# Designing a minibinder against a sigma-24 subunit

The surface this binder covers is largely helical, with exposed aliphatic and aromatic side chains bordered by charged ones. It belongs to the RNA polymerase sigma-24 subunit (ECF subfamily) of Leptonema illini.

Target sequence: MSQGQETFRYLYNTFRMPIYGFLRRSVGDEQTALDLMQDVFLNFIRIFKDKEIPDENRCRMYLFRAARNILINYYKSSYNRRVHLHDDPEKLAAPGSSSAVEASVIGADQKERAMRIFSDLLQHLNEVERNALILRFEHGMTIEQVAEVLDLSVTTAFRMLKKAKEQLVTEGKKIGFQPADLEW

Starting binder: QAIDFSDPADRRAFVALIRLFDASLAAQVRIIERRNRGGDDDDDEELERDEREDRKAHRDFLSLLAGQ

Predicted starting complex, target first:
Amino acid sequence: MSQGQETFRYLYNTFRMPIYGFLRRSVGDEQTALDLMQDVFLNFIRIFKDKEIPDENRCRMYLFRAARNILINYYKSSYNRRVHLHDDPEKLAAPGSSSAVEASVIGADQKERAMRIFSDLLQHLNEVERNALILRFEHGMTIEQVAEVLDLSVTTAFRMLKKAKEQLVTEGKKIGFQPADLEW
Amino acid sequence: QAIDFSDPADRRAFVALIRLFDASLAAQVRIIERRNRGGDDDDDEELERDEREDRKAHRDFLSLLAGQ
């Protein structure tokens, strides 16, 4: 009955699914995302077992930064032996490229429409830009928090979000969207 | 299937996404501008309002993707 053990259990239960979801966007295999998620928490416990554990918000930021770092190391490893070994091994297929059919069936019609649009947008962005959108919109981080996780300036993180919106508008114009559609 | 803007459901989903981006960017611009003015003696009520709108944009995004 240690306070540290209760705190680690609470943090794991609170953040395991958000961390898994973030990792899953970057790796194409559910088991790999689960394994990396467990590694994030094992490393967190090792670092903080003999230290004062920070408040919950700082732990959240630490966990997401650790998840980002684990992804960087994952793509630098010899796992590049797979058949998609190319000139840019850190760019897997877009996070949703393999999931159009594998998405949840609950609410599928509405989810499929919005998810398709969002996934198409992500495919026009590089990995850092995609992660900025994911952290901002799926995980509810402020632009300052996104910048902290991704080791960017706040100005750079803001520019990535602005570019993403401009890209979405550009794609919409190709299919008949007009700015007046936003004015009600 | 390709997005068909004549389809009302596709049009609504597309507009909803753009509105979420606009709301998020607008809230963040206000937060950044307050920070650049020196921060600490800003009206905390306005900052909290902008942060609530930011969190609302996050919830609305998740609801849209979950089919709600």
């Amino acid at each position: 009955m240690s306070q540290g053990q209760e705190t680690f259990r609470y943090l794991y239960n609170t953040f395991r699914m958000p961390i898994y979801g973030f990792l899953r966007r970057s790796v194409g295999d559910e088991q790999t995302a689960l394994d990396l998620m467990q590694d994030v928490f094992l490393n967190f416990i090792r670092i903080f077992k003999d230290k004062e554990i920070p408040d919950e918000n700082r732990c959240r930021m630490y966990l997401f930064r650790a998840a980002r770092n684990i992804l960087i190391n994952y793509y630098k490893s010899s796992y590049n032996r797979r058949v998609h070994l190319h000139d840019d091994p850190e760019k897997l297929a877009a996070p949703g490229s393999s999931s159009a059919v594998e998405a949840s069936v609950i609410g599928a019609d509405q989810k499929e429409r919005a998810m398709r649009i969002f996934s198409d947008l992500l495919q026009h962005l590089n990995e850092v830009e995609r992660n900025a959108l994911i952290l901002r919109f799926e995980h509810g981080m402020t632009i300052e928090q996104v910048a902290e996780v991704l080791d960017l300036s706040v100005t750079t993180a803001f520019r990535m979000l602005k570019k993403a919106k401009e890209q979405l508008v550009t794609e919409g114009k190709k299919i008949g969207f007009q700015p007046a559609d936003l004015e009600w | 299937q390709a997005i068909d803007f004549s389809d009302p459901a596709d049009r609504r989903a597309f507009v909803a996404l753009i509105r979420l981006f606009d709301a998020s960017l607008a809230a963040q611009v206000r937060i950044i501008e307050r920070r650049n003015r020196g921060g600490d003696d800003d009206d905390d009520e306005e900052l909290e309002r902008d942060e609530r709108e930011d969190r609302k944009a996050h919830r609305d995004f998740l609801s849209l993707l979950a089919g709600q």

The binder has 68 residues, arranged as an N-terminal loop and two helices. Every residue numbered above 100 below is the target's, and all others are the binder's. Each variant is made from, and compared with, the best design so far, called the parent. All structures and shifts in binding come from computation, not measurement.

## Variant 1: F14Y/I18F

Both changes lie in helix 1. F14 rests against the target's I117, L168, G172 and F177, and I18 against L168, F177 and L182. Predicted affinity is essentially unchanged, so the starting design remains the parent.

Y14 keeps the same partners, while F18 trades F177 for K165 and V169. This hydrophobic patch appears to have room for larger side chains without rewarding them.

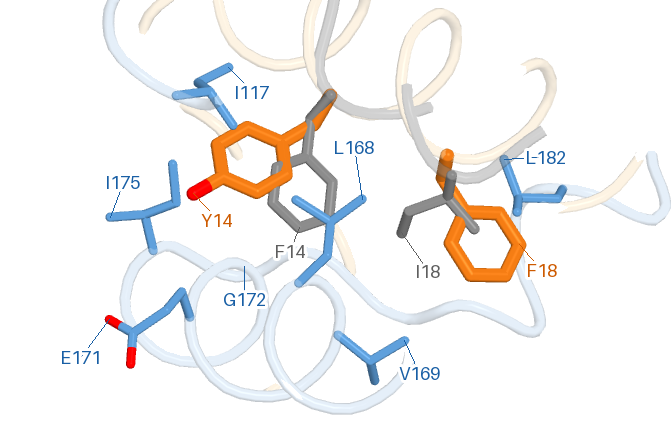
F14Y/I18F near target residues I117, L168, V169 and L182, with old side chains in gray, new ones in orange and the target's in blue. These views use one predicted model apiece and draw its polar contacts as dashes; the text counts only contacts that most of the models share.

## Variant 2: F14I/L25F

The ring of F14, set between the target's I117, L168, G172 and F177, gives way to a branched chain. Farther along helix 1, L25, which touches F158 and L161, becomes aromatic. Predicted affinity falls, and the pair is discarded.

The model cannot place this binder reliably, so there are no contacts to interpret. Isoleucine may underfill one site or phenylalanine may crowd the other, but the two effects cannot be separated.

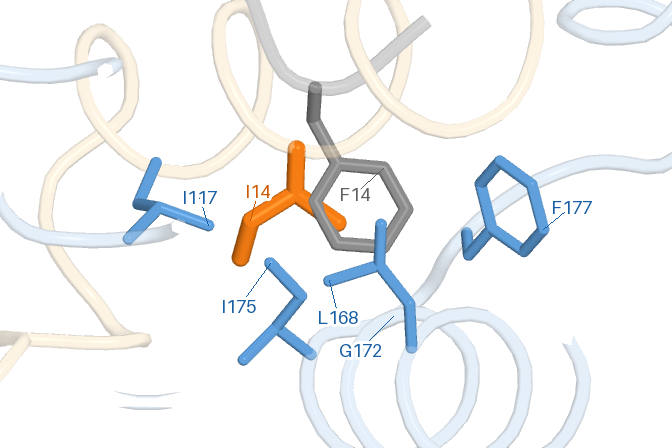
F14I with target residues I117, L168, G172, I175 and F177.

## Variant 3: Q1S/Q28M

Q1, at the tip of the loop, makes a backbone hydrogen bond to the target's R116. Q28, in helix 1, lies against I143 and hydrogen-bonds to its backbone. Predicted affinity holds level, and the parent stays.

S1 only grazes I175, but A2 takes over the bond to R116. M28 gives up its hydrogen bond and nestles among R136, I143, F158 and L161. The added packing may roughly repay the lost polar contact.

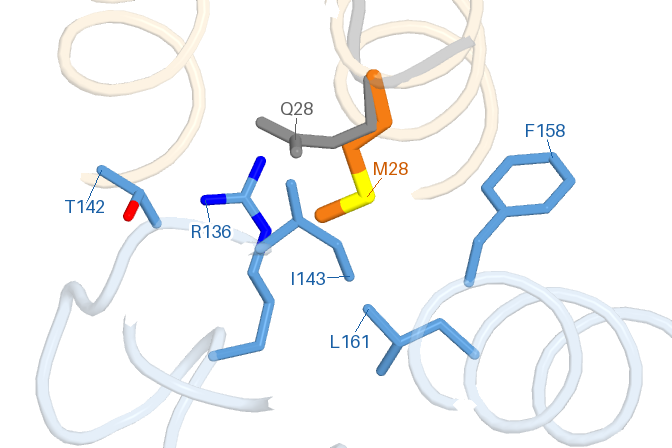
Q28M with target residues R136, T142, I143, F158 and L161.

## Variant 4: A13R

A13, in helix 1, only just reaches the target's R113, A114 and I117. With arginine in its place, predicted affinity hardly moves, and the change is not kept.

R13 lies against A114 and I117 and hydrogen-bonds to Q110, but it also brings a positive charge close to R113. Repulsion plausibly offsets the better contact.

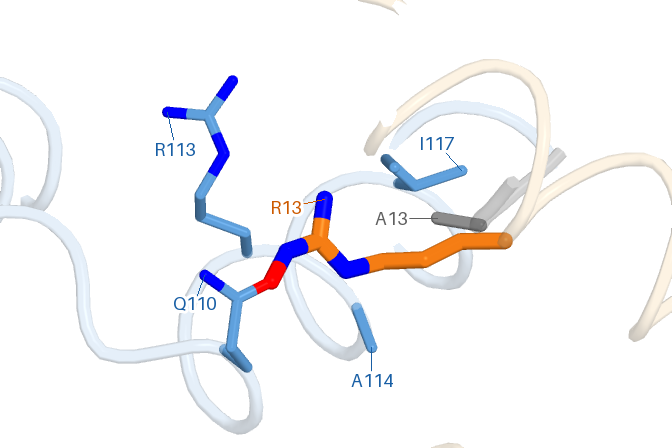
A13R with target residues Q110, R113, A114 and I117.

## Variant 5: L62M

In helix 2, L62 makes only glancing contact with the target's E138. Methionine leaves predicted affinity where it was, and the parent is retained.

The flexible M62 does settle against E138, while H58 loses touch with H139 and L65 with A114. A nonpolar chain probably gains little from leaning on a charged residue.

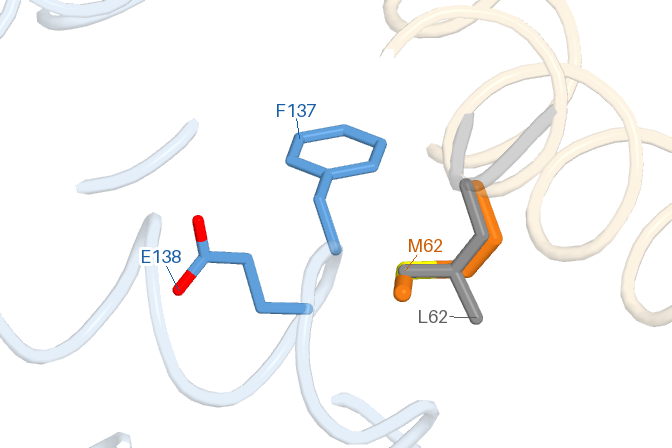
L62M with target residues F137 and E138.

## Variant 6: L62I

The same leucine, barely within reach of the target's E138, now becomes its isomer isoleucine. There is no clear shift in predicted affinity, so leucine stays.

I62 also contacts E138, and H58 again leaves H139. With differently shaped side chains giving the same result, this position seems insensitive to the choice of nonpolar residue.

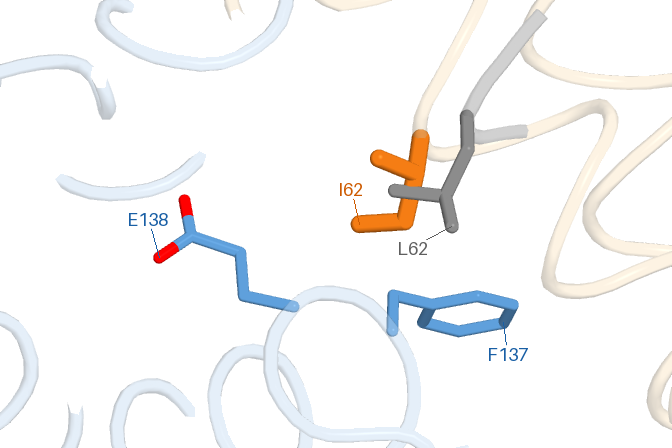
L62I with target residues F137 and E138.

## Variant 7: A13E

This change puts a negative charge at A13, on the fringe of the target's R113, A114 and I117. Predicted affinity stays about the same, and the parent is unchanged.

E13 rests on R113 and I117 but forms no salt bridge, and F14 loses its contact with I117. Since neither charge helps at position 13, electrostatics alone seems not to be what limits it.

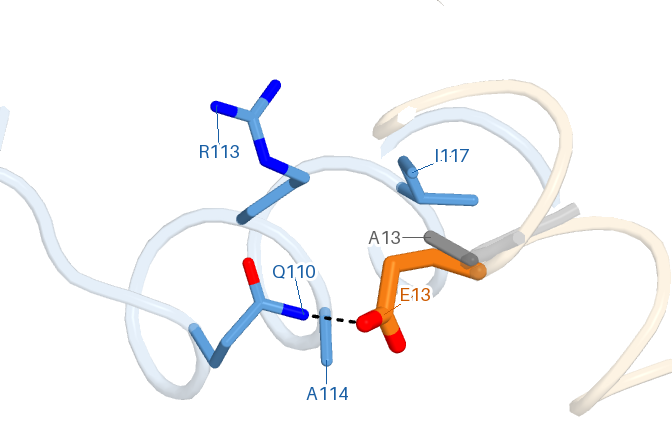
A13E with target residues Q110, R113, A114 and I117.

## Variant 8: A13T

Threonine adds a short, uncharged branch where A13 skims the target's R113, A114 and I117. Predicted affinity rises, and this variant becomes the parent.

T13 fits against all of these residues. Nearby, I3 and F14 reach L121 and D10 reaches I117, although F14 leaves L168, I18 leaves F177 and R19 loses its hydrogen bond to the L182 backbone. Threonine probably fills a small gap without the length or charge of arginine and glutamate.

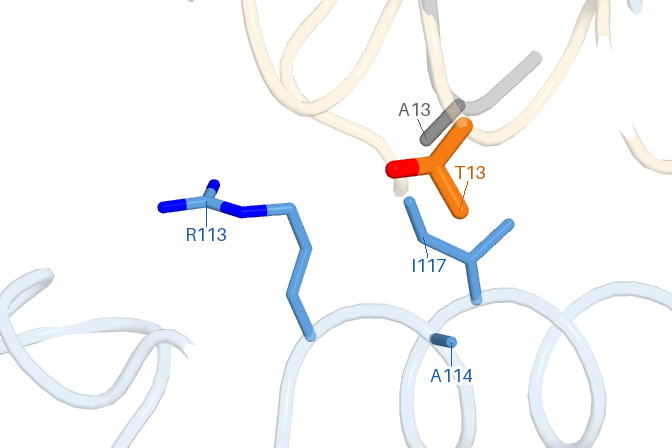
A13T with target residues R113, A114 and I117.

## Variant 9: F21I/L65H

F21, in helix 1, sits among the target's L133, F137, K165 and L168. L65, near the end of helix 2, covers A114, M115 and F118. Together the changes leave predicted affinity steady, and neither is adopted.

I21 no longer reaches L168, and H65 drops M115, while R19 regains its bond to the L182 backbone. A smaller side chain that is still hydrophobic seems adequate at position 21, at least in this pairing.

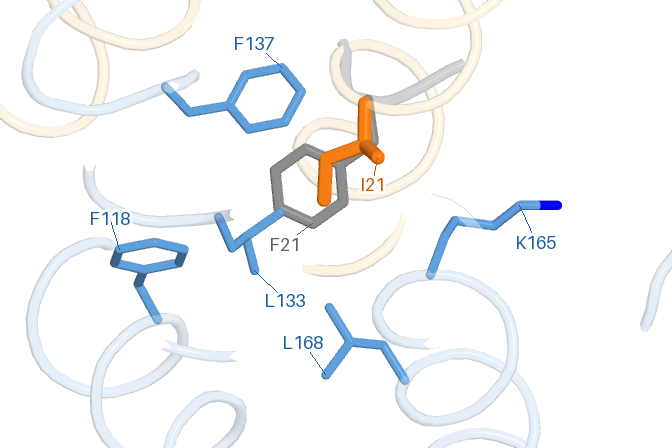
F21I with target residues F118, L133, F137, K165 and L168.

## Variant 10: I18L/I32V

In this parent, I18 touches the target's L168 and L182, and I32, later in helix 1, touches I143. Predicted affinity is little altered, and both isoleucines stay.

L18 keeps L168 but not L182, and V32 meets V154 instead of I143. Both sites appear to tolerate modest changes in hydrophobic shape.

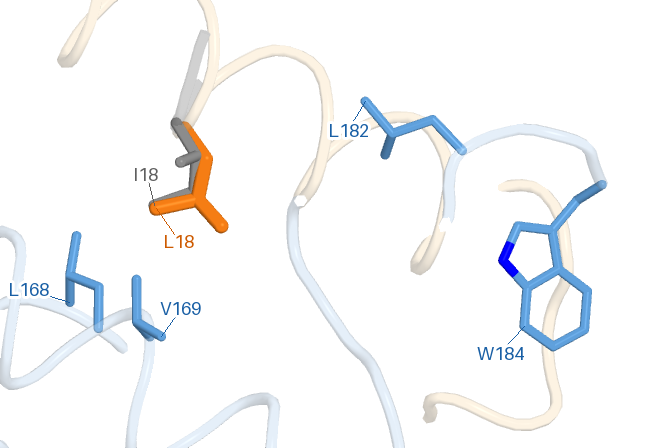
I18L with target residues L168, V169, L182 and W184.

## Variant 11: I18V/R19Y/F61Q

I18 rests on the target's L168 and L182, and its neighbor R19 brushes D181, L182 and E183. In helix 2, F61 lies against F118, F137 and E138. Predicted affinity falls sharply, and the variant is dropped.

No dependable binding arrangement emerges. Replacing a ring that sits between aromatic partners with polar glutamine is a plausible cause, but the smaller valine or the loss of arginine's charge could also contribute.

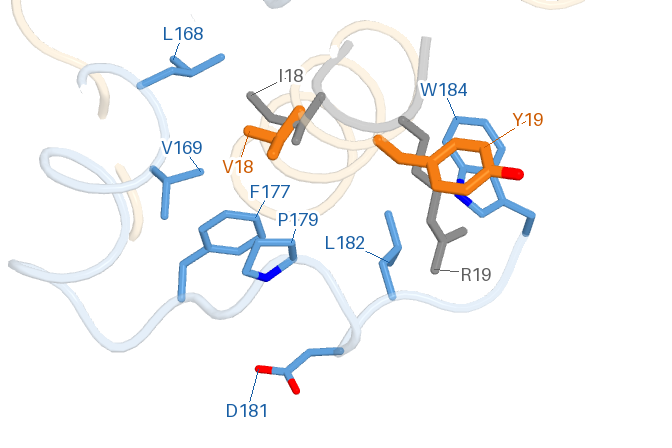
I18V/R19Y with target residues L168, V169, D181, L182 and W184.

## Variant 12: F21Q

Here F21 alone is changed, placing an amide where the ring meets the target's L133, F137, K165 and L168. Predicted affinity falls, so phenylalanine is retained.

Q21 touches L133, F137 and K165, just as I21 does, and F61 loses E138. The loss of L168 is shared with the tolerated isoleucine, so polarity is the likelier explanation. Burying an amide strips it of water, and no hydrogen bond to the target repays that cost.

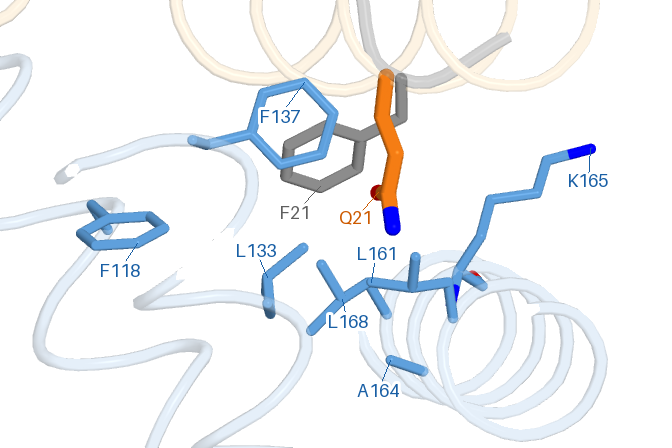
F21Q with target residues L133, F137, L161, K165 and L168.

## Variant 13: A2V/A57V

A2, in the loop, lightly touches the target's R116 and D120, whereas A57, in helix 2, has no consistent target contact. With valine at both positions, predicted affinity rises, giving a new parent.

V2 lies against R116 and D120 and makes a backbone hydrogen bond to R116. Q1 reaches I175 and R19 recovers its bond to L182, though I18 parts from L168 and I32 from I143. V57 still has no lasting partner on the target. A better-seated loop is an attractive explanation, but an indirect effect of V57 cannot be excluded.

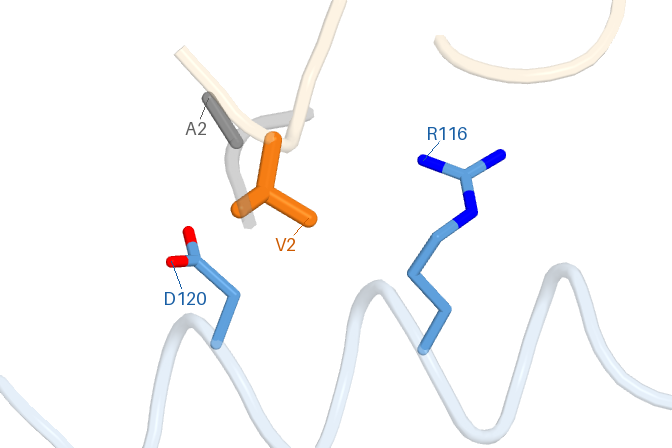
A2V with target residues R116 and D120.

## Variant 14: A9N/L17M/L64V

In helix 1, A9 touches the target's R113, and L17 touches I117 and F118. In helix 2, L64 rests on A114. Predicted affinity rises, and all three changes are carried forward.

N9 has no stable contact, M17 keeps only F118, and V64 scarcely reaches A114. The backbone bond from V2 moves from R116 to R113, and the D7–R113 and D10–R116 salt bridges disappear. These mostly thinner contacts do not explain the gain.

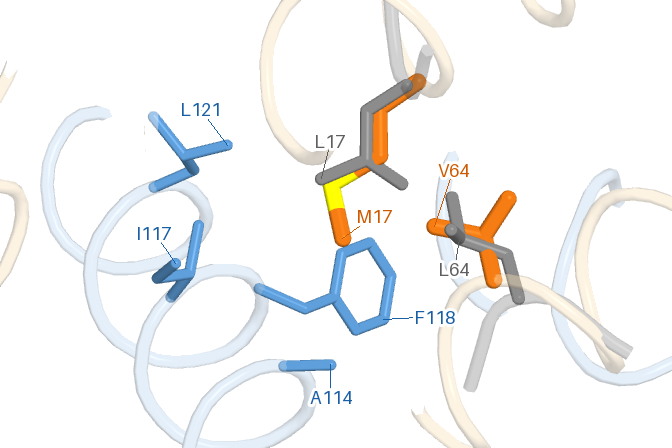
L17M/L64V with target residues A114, I117, F118 and L121.

## Variant 15: Q1S/F21Y

Q1 now just brushes the target's D120 and I175, while F21 is surrounded by L133, F137, L161, A164, K165 and L168. Again predicted affinity rises, and this variant replaces the parent.

S1 hydrogen-bonds to D120 and rests on I175. Y21 preserves most of the ring's packing and adds hydrogen bonds to the backbone of L161 and K165. Unlike glutamine, tyrosine keeps a broad nonpolar face and finds partners for its polar group. Either change may supply the gain, and Q1S makes no evident difference in its earlier pairing with Q28M.

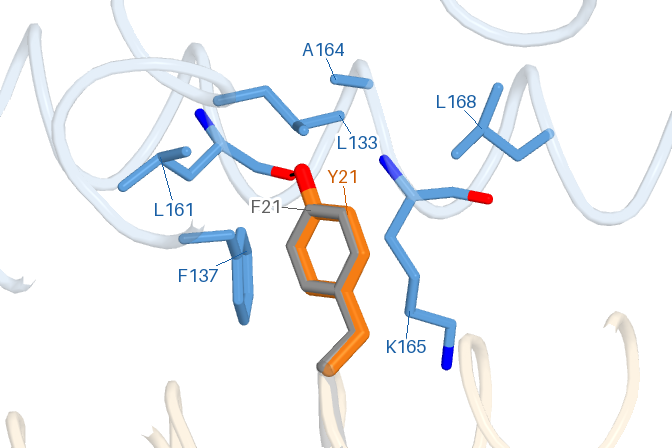
F21Y with target residues L133, F137, L161, A164, K165 and L168.

## Variant 16: L25E

L25, in helix 1, lies against the target's F158, L161 and K162. With glutamate there, predicted affinity falls steeply, and the change is rejected.

E25 hardly touches F158 and forms no salt bridge with K162. Y21 also loses L168 and shifts its hydrogen bond from the K165 backbone to that of K162. The likely cost is putting a charge on a hydrophobic patch, which removes leucine's packing and unsettles the neighboring tyrosine.

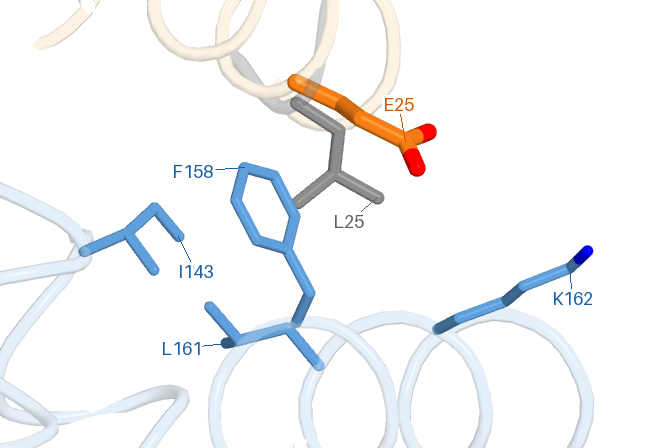
L25E with target residues I143, F158, L161 and K162.

## The final design

The best design is variant 15, which carries Q1S/A2V/A9N/A13T/L17M/F21Y/A57V/L64V. Its predicted affinity is far above that of the starting binder, and its interface is modelled with confidence.

Final binder: SVIDFSDPNDRRTFVAMIRLYDASLAAQVRIIERRNRGGDDDDDEELERDEREDRKVHRDFLSVLAGQ

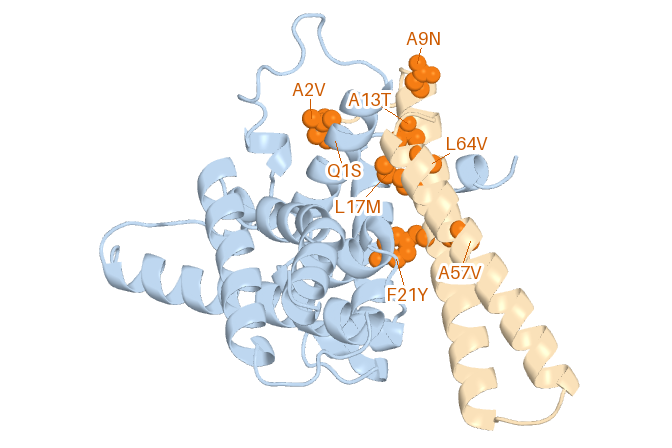
The final complex, with the target in pale blue, the binder in pale orange and side chains that differ from the start as orange spheres.

## What this target wants from a binder

The predictions favor a hydrophobic stripe along helix 1. Position 14 suits an aromatic ring near the target's G172 and F177, and position 18 accepts isoleucine, leucine or phenylalanine. Position 21 needs a substantial nonpolar face against L133 and F137, and the best design uses tyrosine, which also bonds to the target backbone. Leucine is the preferred residue tried at 25, over F158 and L161. From helix 2, F61 and L65 cover F118.

At the N-terminal end, the predictions favor compact, uncharged threonine at 13, while S1 and V2 belong to improved combinations. Polar contacts border the stripe, including salt bridges from binder D10, D22, R35 and D54 to target R113, K165, E144 and R136, respectively, although none is tested directly.

The modelled results argue against an unpaired amide at 21, a negative charge at 25, and the combinations F14I/L25F and I18V/R19Y/F61Q. Charge at 13 and nonpolar swaps at 62 bring no predicted benefit.